Engineer: Which surface does this 79-residue minibinder cover on its target, Biogenesis AIM24 from Actinomycetes?

The target, possibly one domain of the protein: MTVDAAPDRSDPLVVPNSQHHVGLSIRGQLTVLFSDGETLDCADVKGLSAVRSAQDFTTLPDGRPQIAVTRLMTHFHSNETGLLIQQNPARPNLGILTGLQQGGAEALLPADVVFEQYLIISLRGRLYLNLDPLLMEAKAITTFPPVGTTFLSRTPTTFYDVTELEGGLHATEPGSAKPRLALASTSVCGSHVTHEIDVPTD

The starting binder: GINVDFVMMELDYYTATQLALLLLEVETRDDLKRLVRAAYKKEKNRKALKGIRDKYRKKKDPKSQEVAEVIEEVFEENQ

The two are predicted to dock like this:
């Protein structure tokens, strides 16, 4: 991470600043698909997220700018179903933001964004984690942090029971374990900013 | 807010930045103190906690000041 003396970036579209971290209040929904065929709709997902971007962008061969982003915090719950979700801090939770037009920093927005997320789920007294990333994406976003933008997962993401994994919460491969549930149709939106903070970098 | 028991299962894998953000989102002082005590058990987290305390002590909002106070209380418990 590059540390600059509070640079005055004159781009009126928010250019992410790697020293600022933004908490977002999240609302959304998802469906849990159990391996036995039961489905559970969680229509009342709420929680918090935090994001940041890298300082510098790169330019793709076609001239579009691209910048690394990070989802630093993901903490969701559904009070009606008892579902809890948090980020798996033992895995990277990285993403990429790609401007839709040729240019430099001024072309970083509008953009497409994809986050690769690794999660730990608590549901009905059991813990689960995914080994392949949950891909959460948004198209043509006009702000970063992405307030008012809905992120969607269009592909179900499978989860394993932690007790069935060699390595437990730190497992990276399924071994002989089988998926026990999947998350499908995940849709989340950041409704407003909760915090903007300067924190020590690692 | 966050569920502190759930977070504490993986607490030592959080970066200093992530820990700083988590501490601001804990709703009650009792839970905040539990989380800080758990973090204090590892040396790497003590360095992070010191930095967080020093930075948040300078902020004007009540939550940052509460976080700094709780960190200081936990340090004092272990002197």
């Amino acid at each position: 991470m590059t540390v600059d003396a509070a640079p005055d970036r004159s781009d009126p579209l928010v250019v992410p600043n790697s020293q600022h971290h933004v908490g977002l209040s999240i609302r959304g929904q998802l469906t849990v698909l159990f391996s036995d065929g039961e489905t559970l709709d969680c229509a009342d997902v709420k929680g918090l997220s935090a994001v940041r971007s890298a300082q510098d962008f790169t330019t793709l061969p076609d001239g579009r700018p691209q910048i690394a982003v990070t989802r630093l915090m993901t903490h969701f719950h559904s009070n009606e179903t008892g579902l809890l979700i948090q980020q798996n801090p033992a895995r990277p939770n990285l993403g990429i933001l790609t401007g839709l037009q040729q240019g430099g920093a001024e072309a970083l927005l509008p953009a497409d964004v994809v986050f690769e997320q690794y999660l730990i789920i608590s549901l009905r007294g059991r813990l689960y984690l995914n080994l392949d990333p949950l891909l959460m994406e948004a198209k043509a976003i006009t702000t970063f942090p992405p307030v008012g933008t809905t992120f969607l997962s269009r592909t179900p993401t499978t989860f394993y029971d932690v007790t069935e994994l060699e390595g437990g919460l730190h497992a990276t491969e399924p071994g002989s374990a089988k998926p026990r549930l999947a998350l499908a149709s995940t849709s989340v939106c950041g409704s407003h900013v909760t915090h903007e903070i300067d924190v020590p970098t690692d | 807010g966050i569920n502190v028991d759930f977070v504490m299962m993986e607490l030592d894998y959080y970066t200093a930045t992530q820990l700083a953000l988590l501490l601001l989102e804990v709703e009650t002082r009792d839970d905040l103190k539990r989380l800080v005590r758990a973090a204090y058990k590892k040396e790497k987290n003590r360095k992070a906690l010191k930095g967080i305390r020093d930075k948040y002590r300078k902020k004007k909002d009540p939550k940052s000041q509460e976080v700094a106070e709780v960190i200081e209380e936990v340090f004092e418990e272990n002197q």

Analyst: It covers several strands and neighbouring loops, including the target's C-terminal tail. The structures and binding effects are all computed, so experiments might show something different. Each step is compared with the parent sequence, meaning the best design so far.

Engineer: Binder E25, in helix 2, touches target L48 and M73 and hydrogen-bonds to H195. How does E25→K alter recognition of the target?

Analyst: Predicted recognition worsens greatly, and no reliable bound arrangement emerges. Lysine reverses the charge and cannot accept a hydrogen bond, which probably spoils the pairing with target H195.

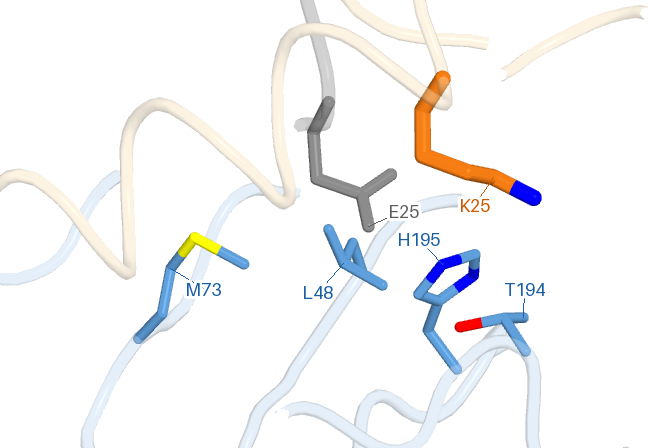
Binder E25→K, with the old side chain gray, the new one orange, and target L48, M73 and H195 blue. The close-ups each come from a single predicted structure, whose polar contacts are dashed; only those that persist from model to model count as bonds in the text.

Engineer: What's the verdict on E25→R, replacing that same partner of target H195?

Analyst: Unfavourable, with much weaker predicted binding and uncertain placement. Both positive replacements fare badly, suggesting this site prefers a carboxylate.

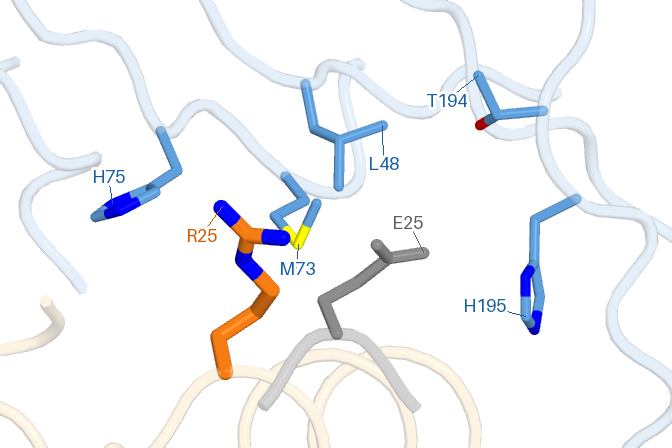
Binder E25→R beside target L48, M73, H75 and H195.

Engineer: Binder E10, in helix 1, contacts target P89 and L169 and hydrogen-bonds to H170. Does E10→N bind worse than the parent sequence?

Analyst: Yes, far worse in the prediction, with no dependable pose. Asparagine may be too short and polar to cover the nonpolar surface there.

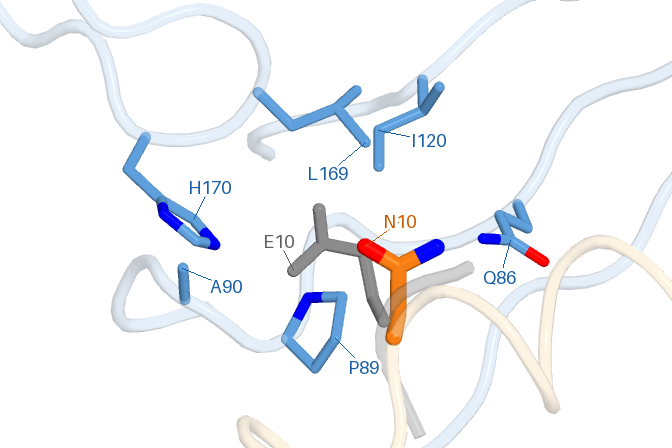
Binder E10→N overlaid on the parent pose, near target P89, L169 and H170.

Engineer: How does recognition respond if that glutamate instead becomes arginine, E10→R?

Analyst: Modelled recognition worsens, and the new contacts are uncertain. Arginine has reach, but its positive tip may suit this largely nonpolar patch poorly.

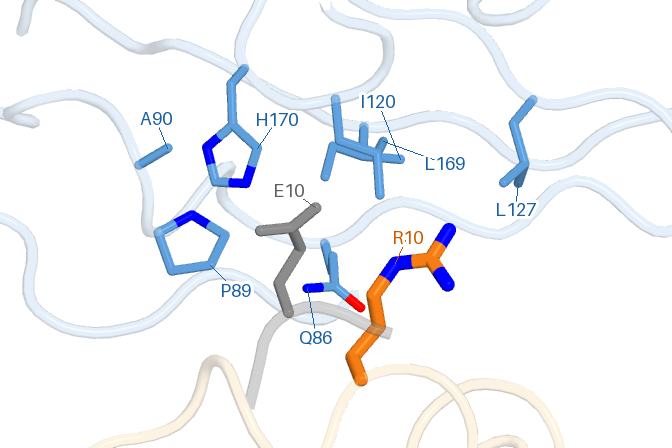
Binder E10→R among target P89, I120, L169 and H170.

Engineer: Binder Q18, in helix 2, hydrogen-bonds to the backbone of target L72. What's the verdict on Q18→W?

Analyst: Unfavourable: binding is expected to weaken sharply, and the binder has no clear placement. Tryptophan's rigid rings may be too bulky so near the target backbone.

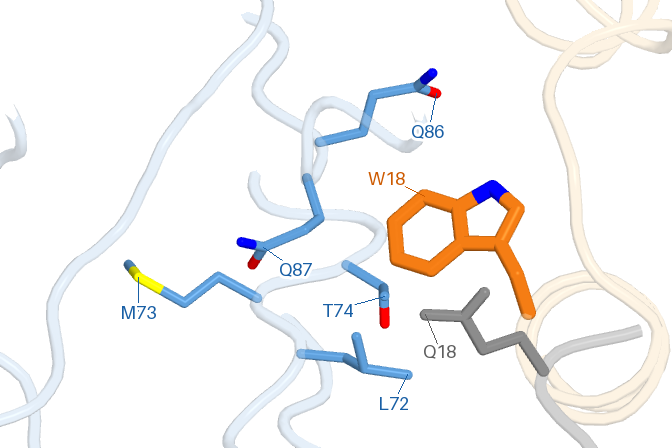
Binder Q18→W near target L72, M73 and Q86.

Engineer: Binder Y13, in helix 1, lies against target P89, A90 and H170, hydrogen-bonding to the last. Is Y13→M worse at binding than the parent sequence?

Analyst: Yes, it is predicted to be worse, with an unsettled pose. Flexible methionine probably substitutes poorly for a flat aromatic ring.

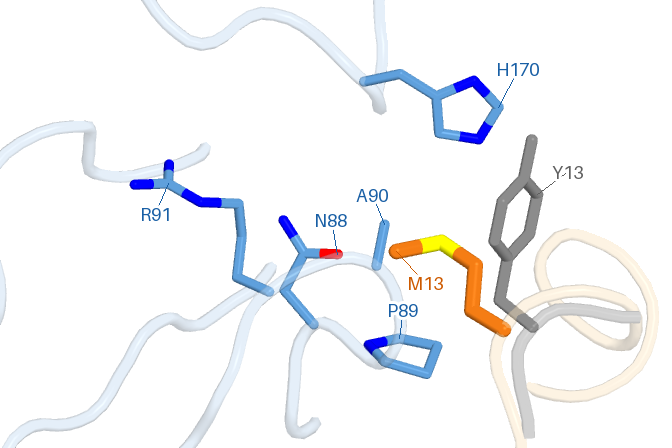
Binder Y13→M overlaid on the parent pose, beside target P89, A90 and H170.

Engineer: Y14, in a binder loop, rests on target P89. How does Y14→F alter recognition?

Analyst: Computed recognition worsens, without a trustworthy pose. Only the hydroxyl is removed, so it seems to matter, though the contact with target P89 doesn't explain why.

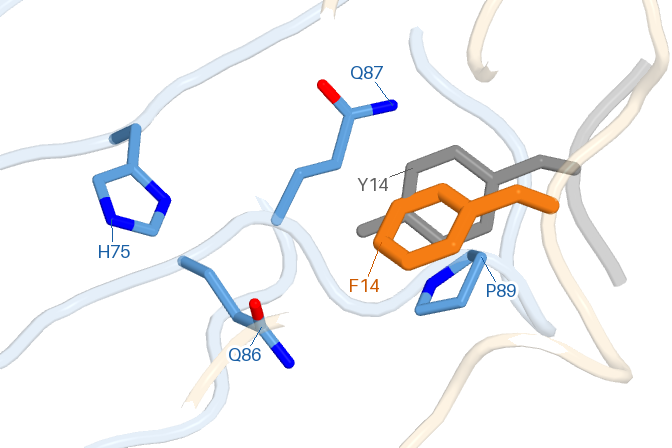
Binder Y14→F with target H75, Q86 and P89.

Engineer: Binder G51, in helix 4, just grazes target P200. What's the verdict on G51→K?

Analyst: Favourable: predicted binding improves, and K51 joins the parent sequence. It lies against target P200, probably supplying hydrocarbon surface that glycine lacks, and may also steady the helix. Elsewhere, binder K55 gains a hydrogen bond to target Q19, while binder E10 loses its bond to target H170.

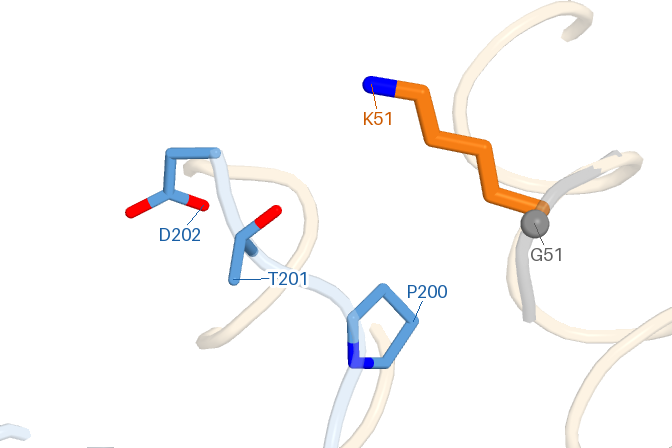
Binder G51→K beside target P200, T201 and D202.

Engineer: Binder A16, in helix 2, hydrogen-bonds through its backbone to target D202. Does A16→H bind worse than the new parent sequence?

Analyst: Yes, much worse as modelled, with no reliable placement. A backbone bond needs no particular side chain, but histidine may crowd the target's tail.

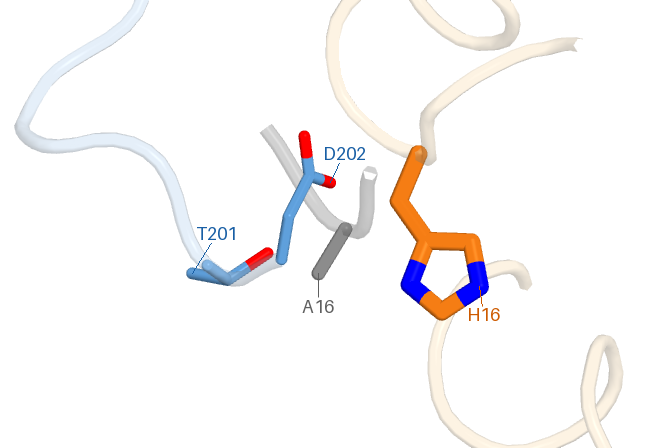
Binder A16→H next to target T201 and D202.

Engineer: Binder F6, in helix 1, nestles among target L84, I85, Q86, I120 and S122, with a backbone hydrogen bond to Q86. What does F6→I do to recognition?

Analyst: Predicted recognition falls steeply, leaving the pose uncertain. Smaller, branched isoleucine probably cannot fill the space as the ring does.

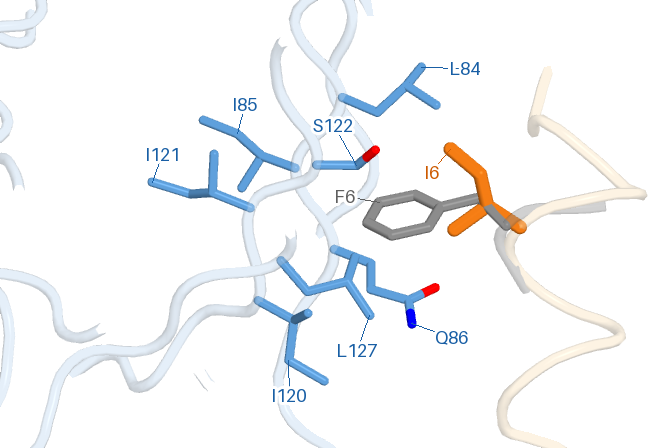
Binder F6→I overlaid on the parent pose, among target L84, Q86 and I120.

Engineer: And the verdict on F6→Y, which keeps a ring at that site?

Analyst: Unfavourable, with far weaker computed binding and no settled arrangement. The site may lack room or a partner for the added hydroxyl.

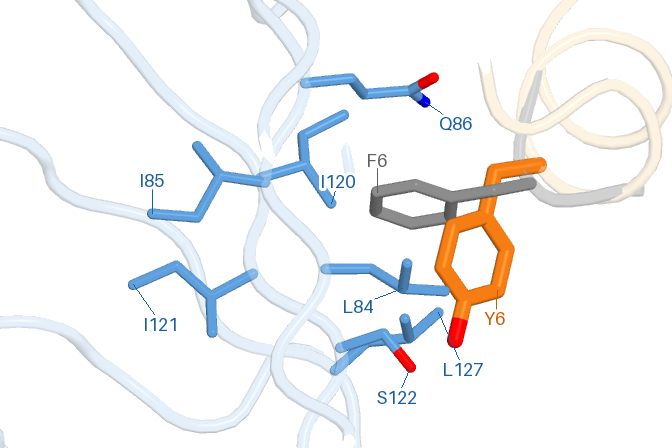
Binder F6→Y overlaid on the parent pose, near target L84, I120 and S122.

Engineer: Binder E10 now touches target P89, I120 and L169. Is E10→F worse at binding than the parent sequence?

Analyst: No, it is predicted to be far better, and F10 is carried forward with K51. The ring meets target Q86, I120 and L169, probably covering nonpolar surface without the cost of burying a charge. Binder Y13 gains contact with target L169, and binder L21 with target A50. The improvement comes despite lost hydrogen bonds from binder Y13 to target H170 and from binder Q18 to the target's L72 backbone.

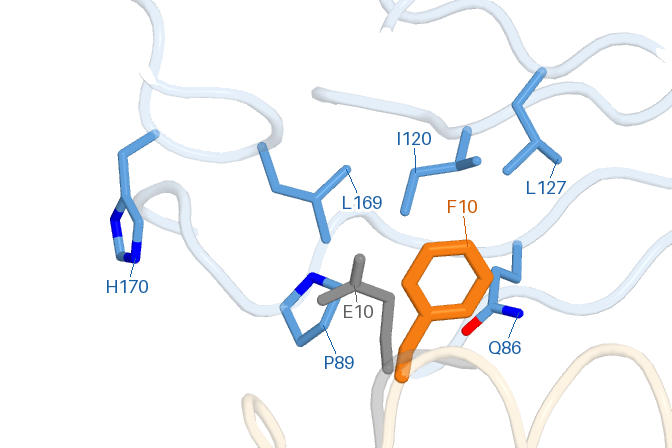
Binder E10→F among target Q86, I120 and L169.

Engineer: Binder F6 still sits against target L84, I120 and their neighbours. How does F6→K alter recognition?

Analyst: Recognition is expected to worsen greatly, and the contacts cannot be placed reliably. Lysine likely brings a charge into a greasy site while giving up the ring's fit.

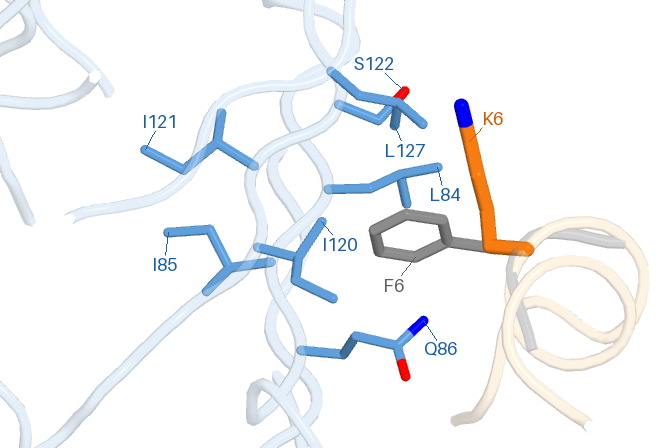
Binder F6→K overlaid on the parent pose, beside target L84, I85 and I120.

Engineer: Binder Y13 now contacts target P89, A90, L169 and H170. What's the verdict on Y13→R?

Analyst: Unfavourable, with weaker predicted binding. Arginine still touches target P89 and H170 and hydrogen-bonds to the latter, but loses A90 and L169. Binder T17 gains contact with target H21. As with methionine, the ring's broad coverage seems hard to replace, even with an added hydrogen bond.

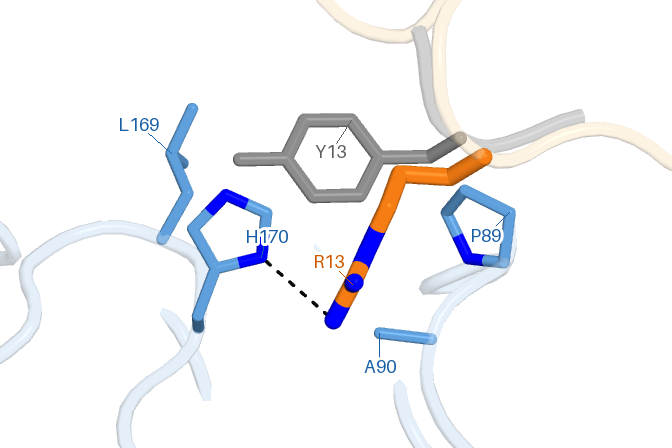
Binder Y13→R with target P89, A90, L169 and H170.

Engineer: Binder F10 lies against target Q86, I120 and L169. Does F10→Y bind worse than the parent sequence?

Analyst: Yes, modelled binding is weaker. Tyrosine keeps target I120 and L169 but loses Q86. Its hydroxyl may shift the ring or be costly to bury.

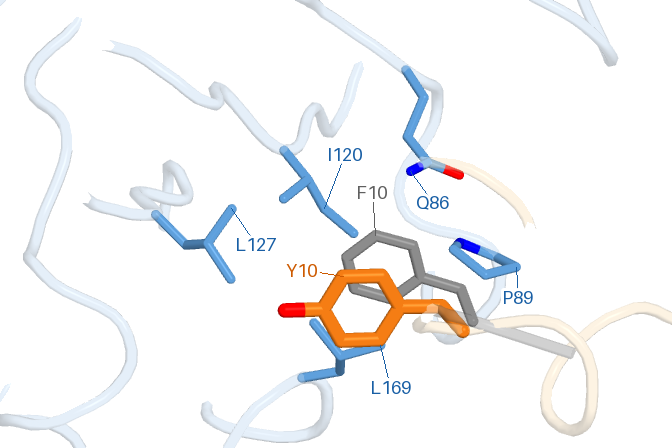
Binder F10→Y near target Q86, I120 and L169.

Engineer: Which design ranks best overall?

Analyst: The one carrying G51→K and E10→F, which has a confidently modelled interface and is predicted to bind far better than the start: GINVDFVMMFLDYYTATQLALLLLEVETRDDLKRLVRAAYKKEKNRKALKKIRDKYRKKKDPKSQEVAEVIEEVFEENQ

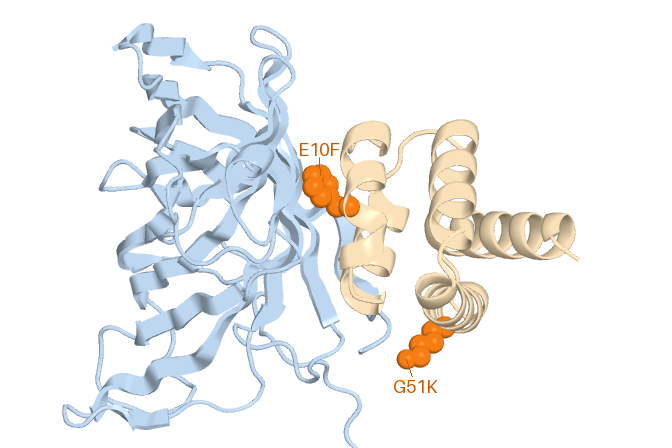
The whole final complex, with the target pale blue, the binder pale orange, and the side chains of binder F10 and K51 as orange spheres.

Engineer: So what does this target want from a binder?

Analyst: The predictions favour an aromatic face on helix 1: phenylalanine at 6 against target L84 and I120, phenylalanine at 10 against target I120 and L169, and tyrosine at 13 over target P89 and H170. They also favour tyrosine at binder position 14, which hydrogen-bonds to target Q86 in the final model.

On helix 2, they prefer glutamate at 25 facing target H195, small alanine at 16 and glutamine at 18. Binder L21, L22 and L24 add nonpolar contacts, though no step tests them. On helix 4, lysine at 51 is preferred to glycine beside target P200.

They argue against positive charge at binder positions 6, 10, 13 and 25, bulky rings at 16 and 18, losing the rings at 6 and 13, and adding a hydroxyl to the phenylalanine at 6 or 10.